User: The target is a nucleotidyltransferase family protein: MPQFATLLTDVPVDERGFRSVLLATARTALGGGIVQGGLSATHSYGDADTDQRVRDIRVFVRPANTAPRAALTELEKHGFKPVTALEFHCDHDRDSQEDAWALLGLYADELRGWVMTHYLDYDEAAARCGGGEGLLRAPIGSHKHPGVLIAASTLKLLTP
The starting design is an 84-residue minibinder: MSADERARDEATFQAYLKVLRVFREFNKRGRPLLTPEARAAVERALAGSPPEVRALLLRFFDSLAHVYSQPKRADRVFAELDRQ

This is the structural model for those sequences.
């Protein structure tokens, strides 16, 4: 299950504290998913009577210094010093990525921070947002998809 | 997952709902959430919650108050609180 995006937050979150807050947020905002395992979150898609597809979205809590140096350097220039990295992993399919993106947006609002992803670049993000506010360039991906840093306040303009 | 973990998660959820009810009341009266008054109201609402759950949510107070100070997201969540 590939890494989709990383939330870099200045909120000190241990695994136990994050998991409980994650579960509470999912139950209030996403209509109640199934969350299983330590850091894994699973959200039901559809209703239970039809045995709708279940998506597995996994979140790992790590120290911020495990993030790429280029991203950390850019955030420090911008006056932001993250302490926690939350790594979001999901399957490659569009539905899983859309659910992961929605969940990531909710957690970015809850925890304050910046989202690092290579699934779109700065120019794509800026086009969708109508400008570059809340966006930073970060060479964290390939030259075709060099990646972007997205502020929490800007992230909701990019969610489906 | 153990029965203890499920019980802790459920207690955290119930306490989280209490925090949101305090925030909704402050919003109804036009009172700001990032204030000592709102924090004190949350502390009182969580008095019956397990101590570790209370400490956890108070640790997240500033982040939660910031998020729910944004009206568009807050209004949708607050409208659904009584259905929980």
């Amino acid at each position: 299950m590939p890494q989709f995006a990383t939330l870099l937050t200045d909120v000190p979150v241990d695994e136990r504290g994050f998991r409980s807050v994650l579960l509470a947020t999912a139950r209030t905002a996403l209509g109640g998913g199934i969350v299983q395992g330590g850091l894994s979150a699973t959200h039901s898609y559809g209703d239970a009577d039809t045995d709708q597809r279940v998506r597995d979205i996994r979140v790992f809590v790590r120290p911020a210094n495990t993030a790429p140096r280029a991203a950390l350097t850019e955030l420090e220039k911008h006056g932001f010093k993250p302490v926690t990295a939350l790594e979001f992993h999901c399957d490659h399919d569009r539905d899983s990525q859309e659910d992961a993106w929605a969940l990531l947006g909710l957690y970015a609002d809850e925890l304050r921070g910046w989202v690092m992803t290579h699934y779109l670049d700065y120019d794509e993000a800026a086009a969708r947002c109508g400008g570059g506010e809340g966006l930073l360039r970060a060479p964290i991906g390939s030259h075709k998809h060099p990646g972007v840093l997205i502020a929490a306040s800007t992230l909701k303009l990019l969610t489906p | 997952m153990s029965a203890d973990e499920r019980a802790r998660d459920e207690a955290t959820f119930q306490a989280y709902l209490k925090v949101l009810r305090v925030f909704r009341e402050f919003n109804k009266r036009g009172r700001p959430l990032l204030t000592p008054e709102a924090r004190a109201a949350v502390e009182r609402a969580l008095a019956g919650s397990p101590p570790e759950v209370r400490a956890l949510l108070l640790r997240f107070f500033d982040s939660l108050a910031h998020v729910y100070s944004q009206p568009k997201r807050a209004d949708r969540v607050f409208a659904e609180l009584d259905r929980q």
How does it sit?

Model: Every structure and binding effect here is computed rather than measured. The binder's first helix lies along a target helix. Binder Asp9 and Glu10 form salt bridges with target Arg19 and Arg27, while binder Phe13 and Tyr16 cover target Ala24 and Thr28. From the binder's third helix, Leu56 and Phe60 rest against target Val21.

User: What is the net effect of Y16E on binding?

Model: A large predicted loss. Binder Tyr16 lies against target Ala24 and Thr28, and with glutamate there the binder has no reliable placement. A charge probably suits these small, uncharged residues poorly.

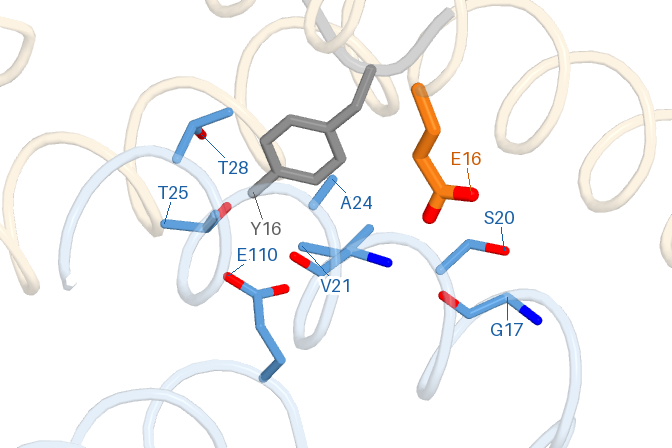
Y16E near target Ala24, Thr25 and Thr28, with the old side chain gray, the new one orange and target residues blue. Each close-up shows one of several predicted models, with close polar atoms joined by dashes; only those that persist from model to model count as bonds in the text.

User: Is Y16F worth making?

Model: Probably not; binding is predicted to fall. The ring that covers target Ala24 and Thr28 remains, yet the binder's placement becomes uncertain, suggesting that tyrosine's hydroxyl matters too.

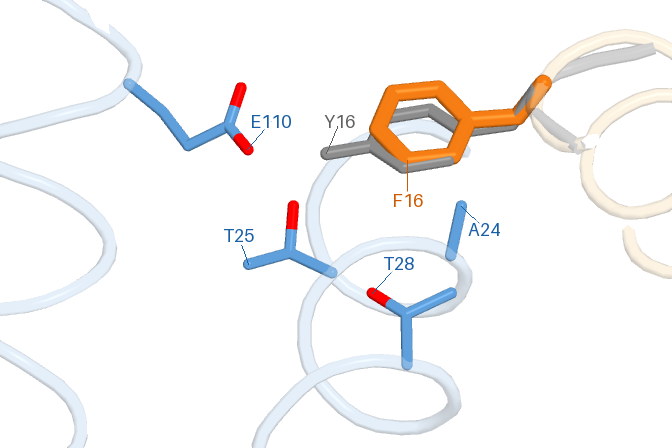
Y16F overlaid on the earlier pose, near target Ala24, Thr25 and Thr28.

User: Is L17F/S63F a gain, a loss or neutral?

Model: A large predicted loss. Binder Leu17 grazes target Thr28, and third-helix Ser63 skims target Asp109, Glu110 and Leu111. The variant finds no convincing fit. The rings may crowd these margins, though neither swap can be blamed alone.

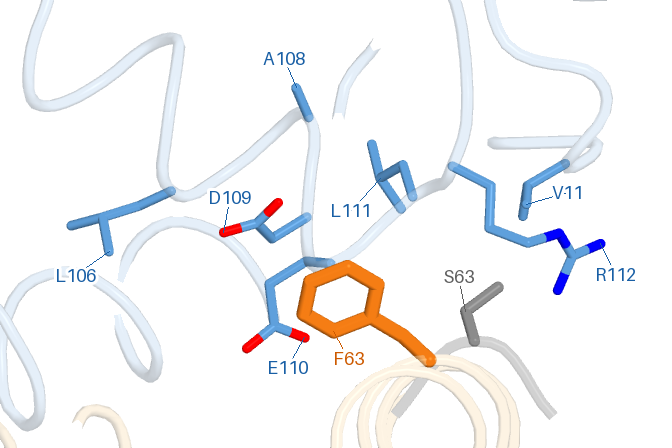
S63F overlaid on the earlier pose, near target Asp109, Glu110 and Leu111.

User: What does D9Y/T12Y do overall?

Model: Predicted binding drops sharply. Binder Asp9 pairs with target Arg19 and hydrogen-bonds to Ser20, which binder Thr12 also touches. With the tyrosines, no dependable arrangement emerges; lost charge or added bulk could be responsible.

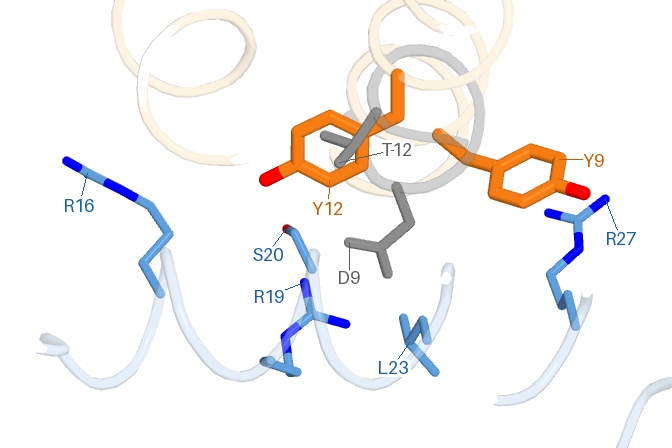
D9Y/T12Y overlaid on the earlier pose, near target Arg19, Ser20 and Leu23.

User: Would D9W/Y16H pay off?

Model: Probably not; much weaker binding is expected. The swaps remove the acid facing target Arg19 and the tyrosine over target Ala24 and Thr28, leaving the docking uncertain. Either change could account for that.

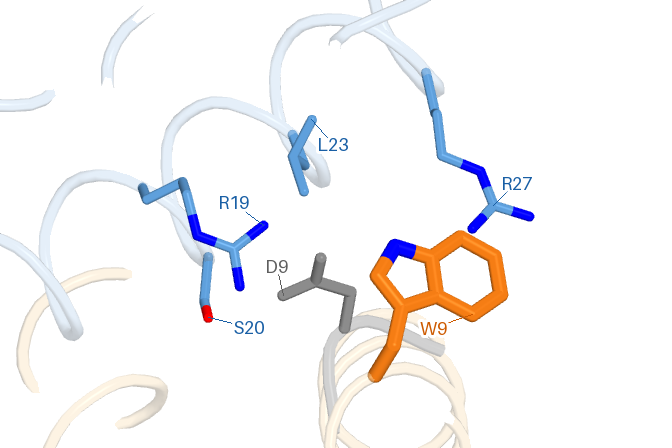
D9W overlaid on the earlier pose, near target Arg19, Ser20 and Leu23.

User: How would you label Q84R?

Model: A predicted loss. Gln84, at the binder's tail, only brushes target Arg27, and the variant cannot be placed reliably. Repulsion between the arginines is a plausible cause.

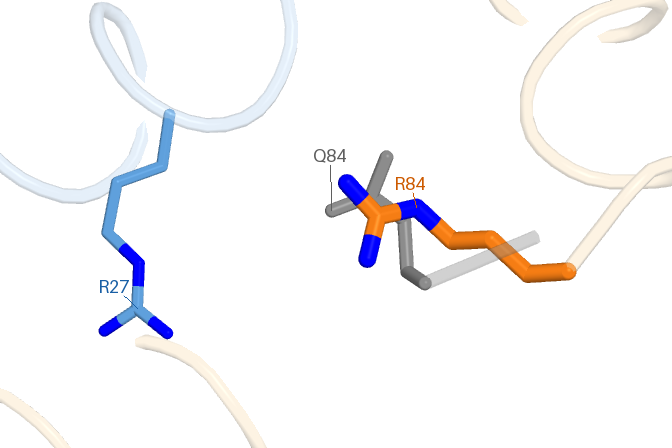
Q84R overlaid on the earlier pose, near target Arg27.

User: What is the net result of D9N?

Model: A large loss in predicted binding, with no clear docking position. Asparagine is about the size of binder Asp9 and can still hydrogen-bond, but cannot form a salt bridge with target Arg19. That points to the negative charge, which the tyrosine and tryptophan variants also lack.

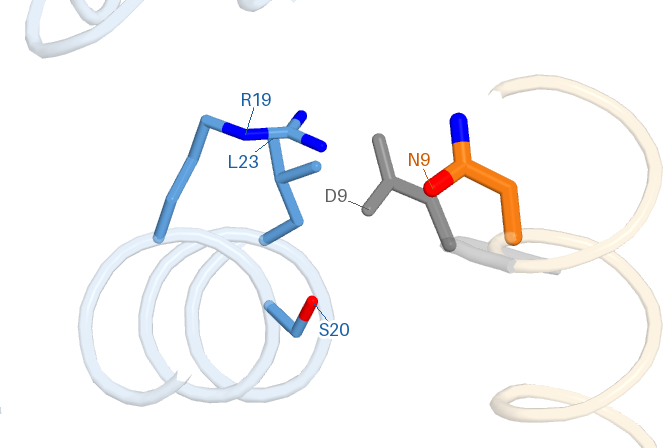
D9N overlaid on the earlier pose, near target Arg19, Ser20 and Leu23.

User: I'm thinking about R8F. Worth it?

Model: Probably, yes; a gain is predicted, making this the running best. In the first helix, binder Arg8 lies against target Arg16; phenylalanine keeps that contact and reaches target Ser20. Binder Glu5 also gains a salt bridge to target Arg19, while binder Thr12 hydrogen-bonds to target Ser20 and meets Val21. A neutral ring probably sits beside arginine more comfortably than another positive charge does.

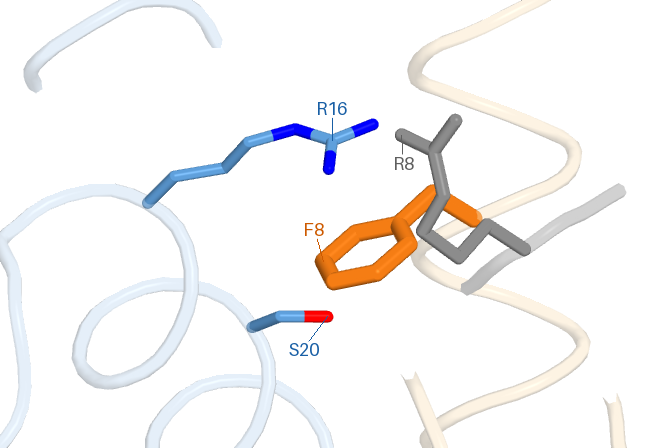
R8F beside target Arg16 and Ser20.

User: Gain, loss or neutral for adding V77A?

Model: A large predicted loss. Val77, in the binder's fourth helix, only grazes target Thr28, yet alanine leaves the fit unresolved. That faint contact hardly explains the drop; valine may help support the binder's fold.

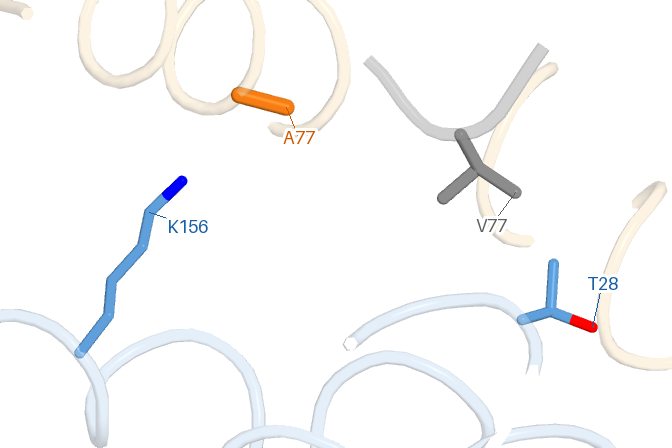
V77A overlaid on the earlier pose, near target Thr28 and Lys156.

User: What does E5D/R73Y do on balance?

Model: No net effect is predicted, so neither swap is kept. Binder Glu5 pairs with target Arg16 and Arg19, whereas the shorter aspartate holds only Arg16. In the fourth helix, binder Arg73 skims target Asp109 and Glu110; tyrosine instead hydrogen-bonds to target Asp99 and the Glu98 backbone and rests on Ala102. Gains and losses may cancel.

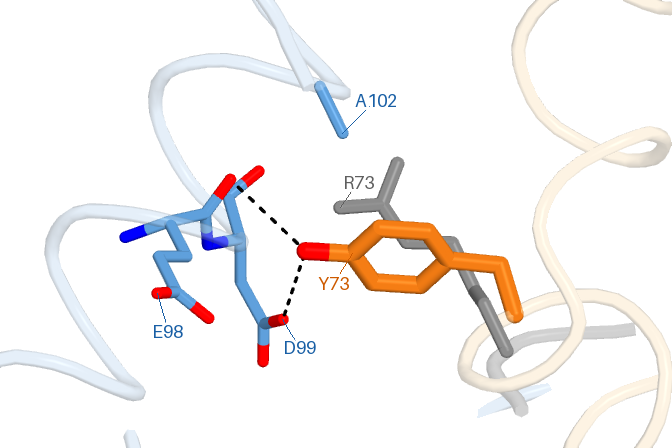
R73Y near target Glu98, Asp99 and Ala102, with the old binder overlaid on the new pose.

User: Is R73Y worthwhile alone?

Model: Probably not; binding is predicted to fall steeply. Without binder Arg73 near target Asp109 and Glu110, this variant has no trustworthy placement. Lost charge attraction might contribute, but the contacts do not explain why the same swap is tolerated alongside E5D.

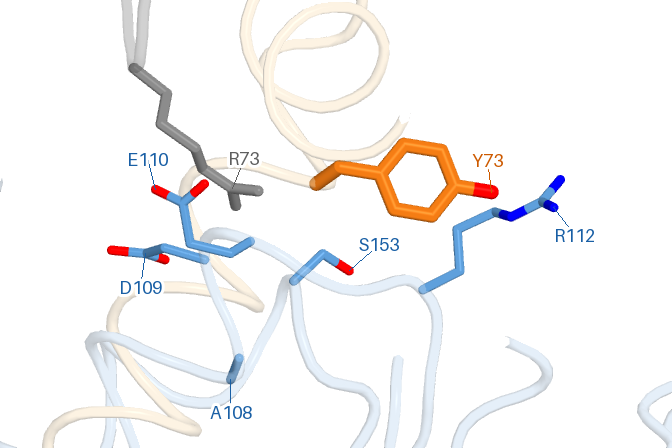
R73Y overlaid on the earlier pose, near target Asp109 and Glu110.

User: Which label fits M1L/R73Y?

Model: A predicted gain, and both swaps join R8F in the running best. The binder shifts, and its Tyr73 hydrogen-bonds to target Asp99 while nestling against Ala29, Leu30 and Ala102, a plausible home for a ring with a polar tip. Binder Arg59 gains a salt bridge to target Glu110, and binder Tyr68 a hydrogen bond to target Thr28. M1L evidently matters, since R73Y alone fares badly, but the contacts do not show why: both methionine and leucine merely brush target Arg19.

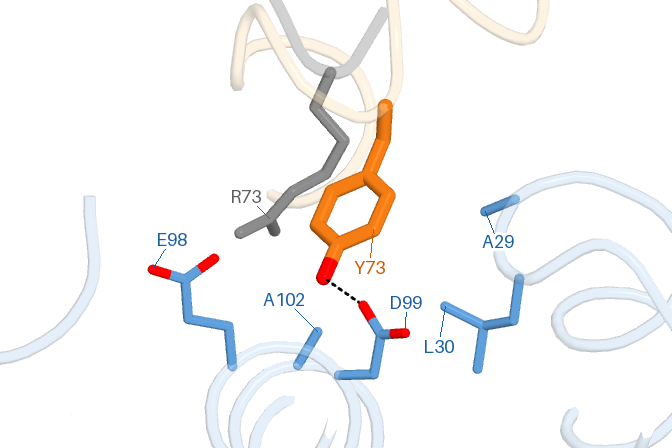
R73Y near target Ala29, Leu30, Asp99 and Ala102, with the old binder overlaid on the new pose.

User: What is the net effect of F13Y?

Model: Essentially none is predicted, so the binder keeps Phe13. Tyrosine still lies against target Ala24 and Arg27 but loses Thr28, and its hydroxyl appears to find no partner.

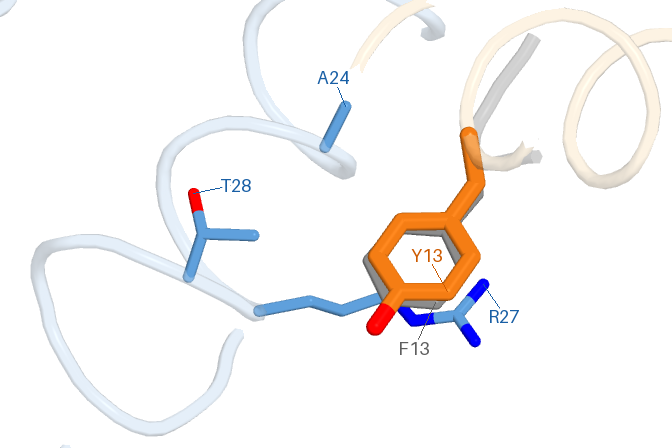
F13Y beside target Ala24, Arg27 and Thr28.

User: Is there a case for Y16I/Y73R?

Model: Probably not; a large fall in binding is predicted. Binder Tyr16 covers target Ala24, Thr25 and Thr28 and hydrogen-bonds to Thr25, whereas isoleucine reaches only Ala24. Arginine at binder position 73 loses the hydrogen bond to target Asp99 and only skims the nearby nonpolar patch. Binder Lys72 also loses its salt bridge to that aspartate. Both swaps may contribute.

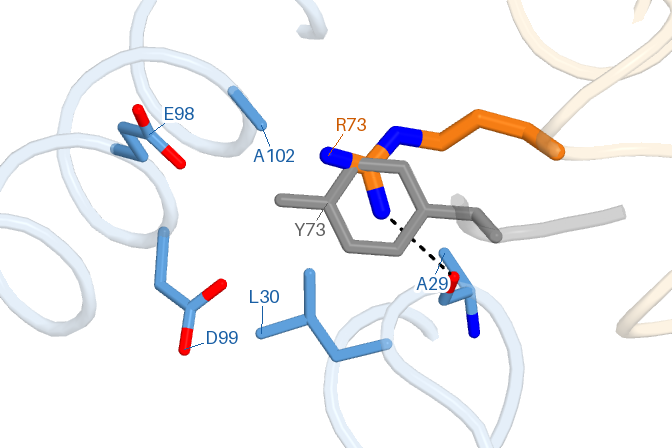
Y73R beside target Ala29, Leu30, Asp99 and Ala102.

User: How would you classify D4P/L64A?

Model: A large predicted loss. Binder Asp4 lightly touches target Arg16, as binder Leu64 does target Thr25 and Leu106, and the variant has no dependable fit. Proline could disturb the first helix, or alanine could loosen packing around the third.

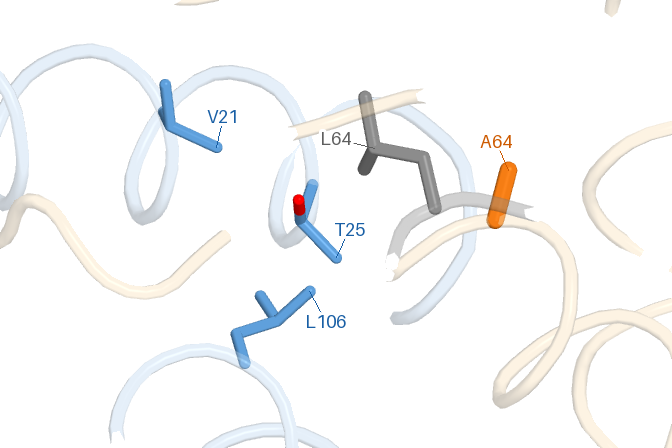
L64A overlaid on the earlier pose, near target Val21, Thr25 and Leu106.

User: Does D4E change binding overall?

Model: No real change is expected, and the binder keeps Asp4. Either acid only grazes target Arg16, so extra length seems to offer little at this edge.

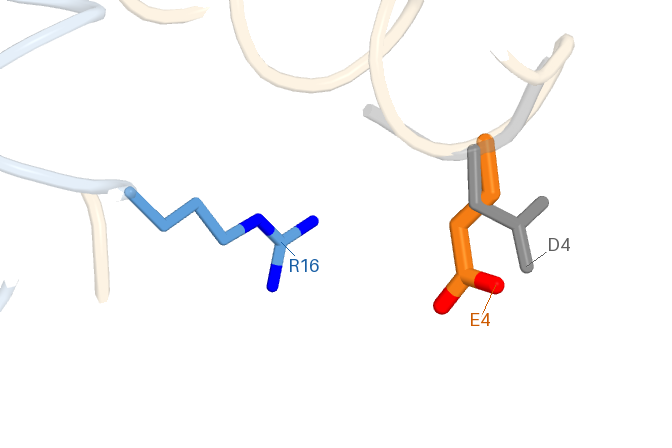
D4E beside target Arg16.

User: Would V67L be worth it?

Model: Probably, yes; binding is predicted to improve, and it joins the running best. In the third helix, binder Val67 brushes target Leu106, while leucine brushes Thr25 and Ala102 instead. Binder Tyr73 loses its contact with target Ala29. Leucine may fill the space better, but these light contacts do not clearly explain the gain.

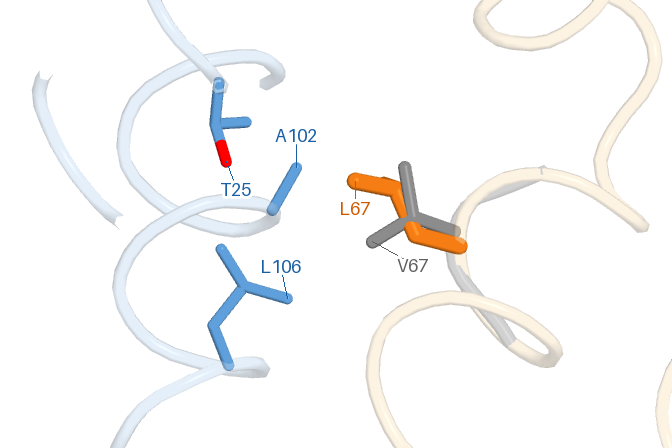
V67L beside target Thr25, Ala102 and Leu106.

User: Which design comes out best overall?

Model: The M1L/R8F/V67L/R73Y variant, which has a confidently modelled interface and is predicted to bind far better than the start: LSADERAFDEATFQAYLKVLRVFREFNKRGRPLLTPEARAAVERALAGSPPEVRALLLRFFDSLAHLYSQPKYADRVFAELDRQ

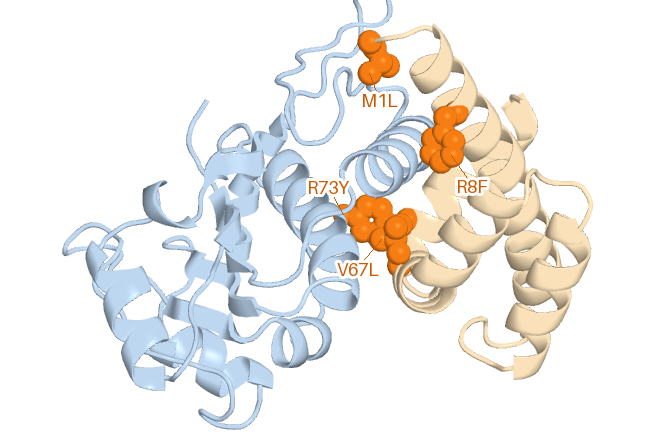
The final complex, with the target pale blue, the binder pale orange and the M1L/R8F/V67L/R73Y side chains as orange spheres.

User: So what does this target want from a binder?

Model: The predictions favor a first helix that offers acids to the target's arginines and rings to the surface between them. Binder Glu5 and Asp9 pair with target Arg19, and binder Glu10 with target Arg27. Binder Phe8 covers target Arg16 and Ser20, while binder Phe13 and Tyr16 cover target Ala24 and Thr28, with the tyrosine also hydrogen-bonding to Thr25.

In the third helix, they favor nonpolar side chains: binder Leu56 and Phe60 against target Val21, binder Leu64 against target Leu106, and leucine at 67. In the fourth, binder Lys72, Tyr73 and Arg76 meet the target's acidic Glu98 and Asp99 patch, although the tyrosine brings a predicted gain only together with M1L.

They argue against removing binder Asp9's charge, replacing Tyr16, shrinking Val77, or placing arginine at binder position 8 or 84, beside the target's own arginines. Rings at 12, 17 and 63, proline at 4 and alanine at 64 are also suspect, though each appears only in a paired swap.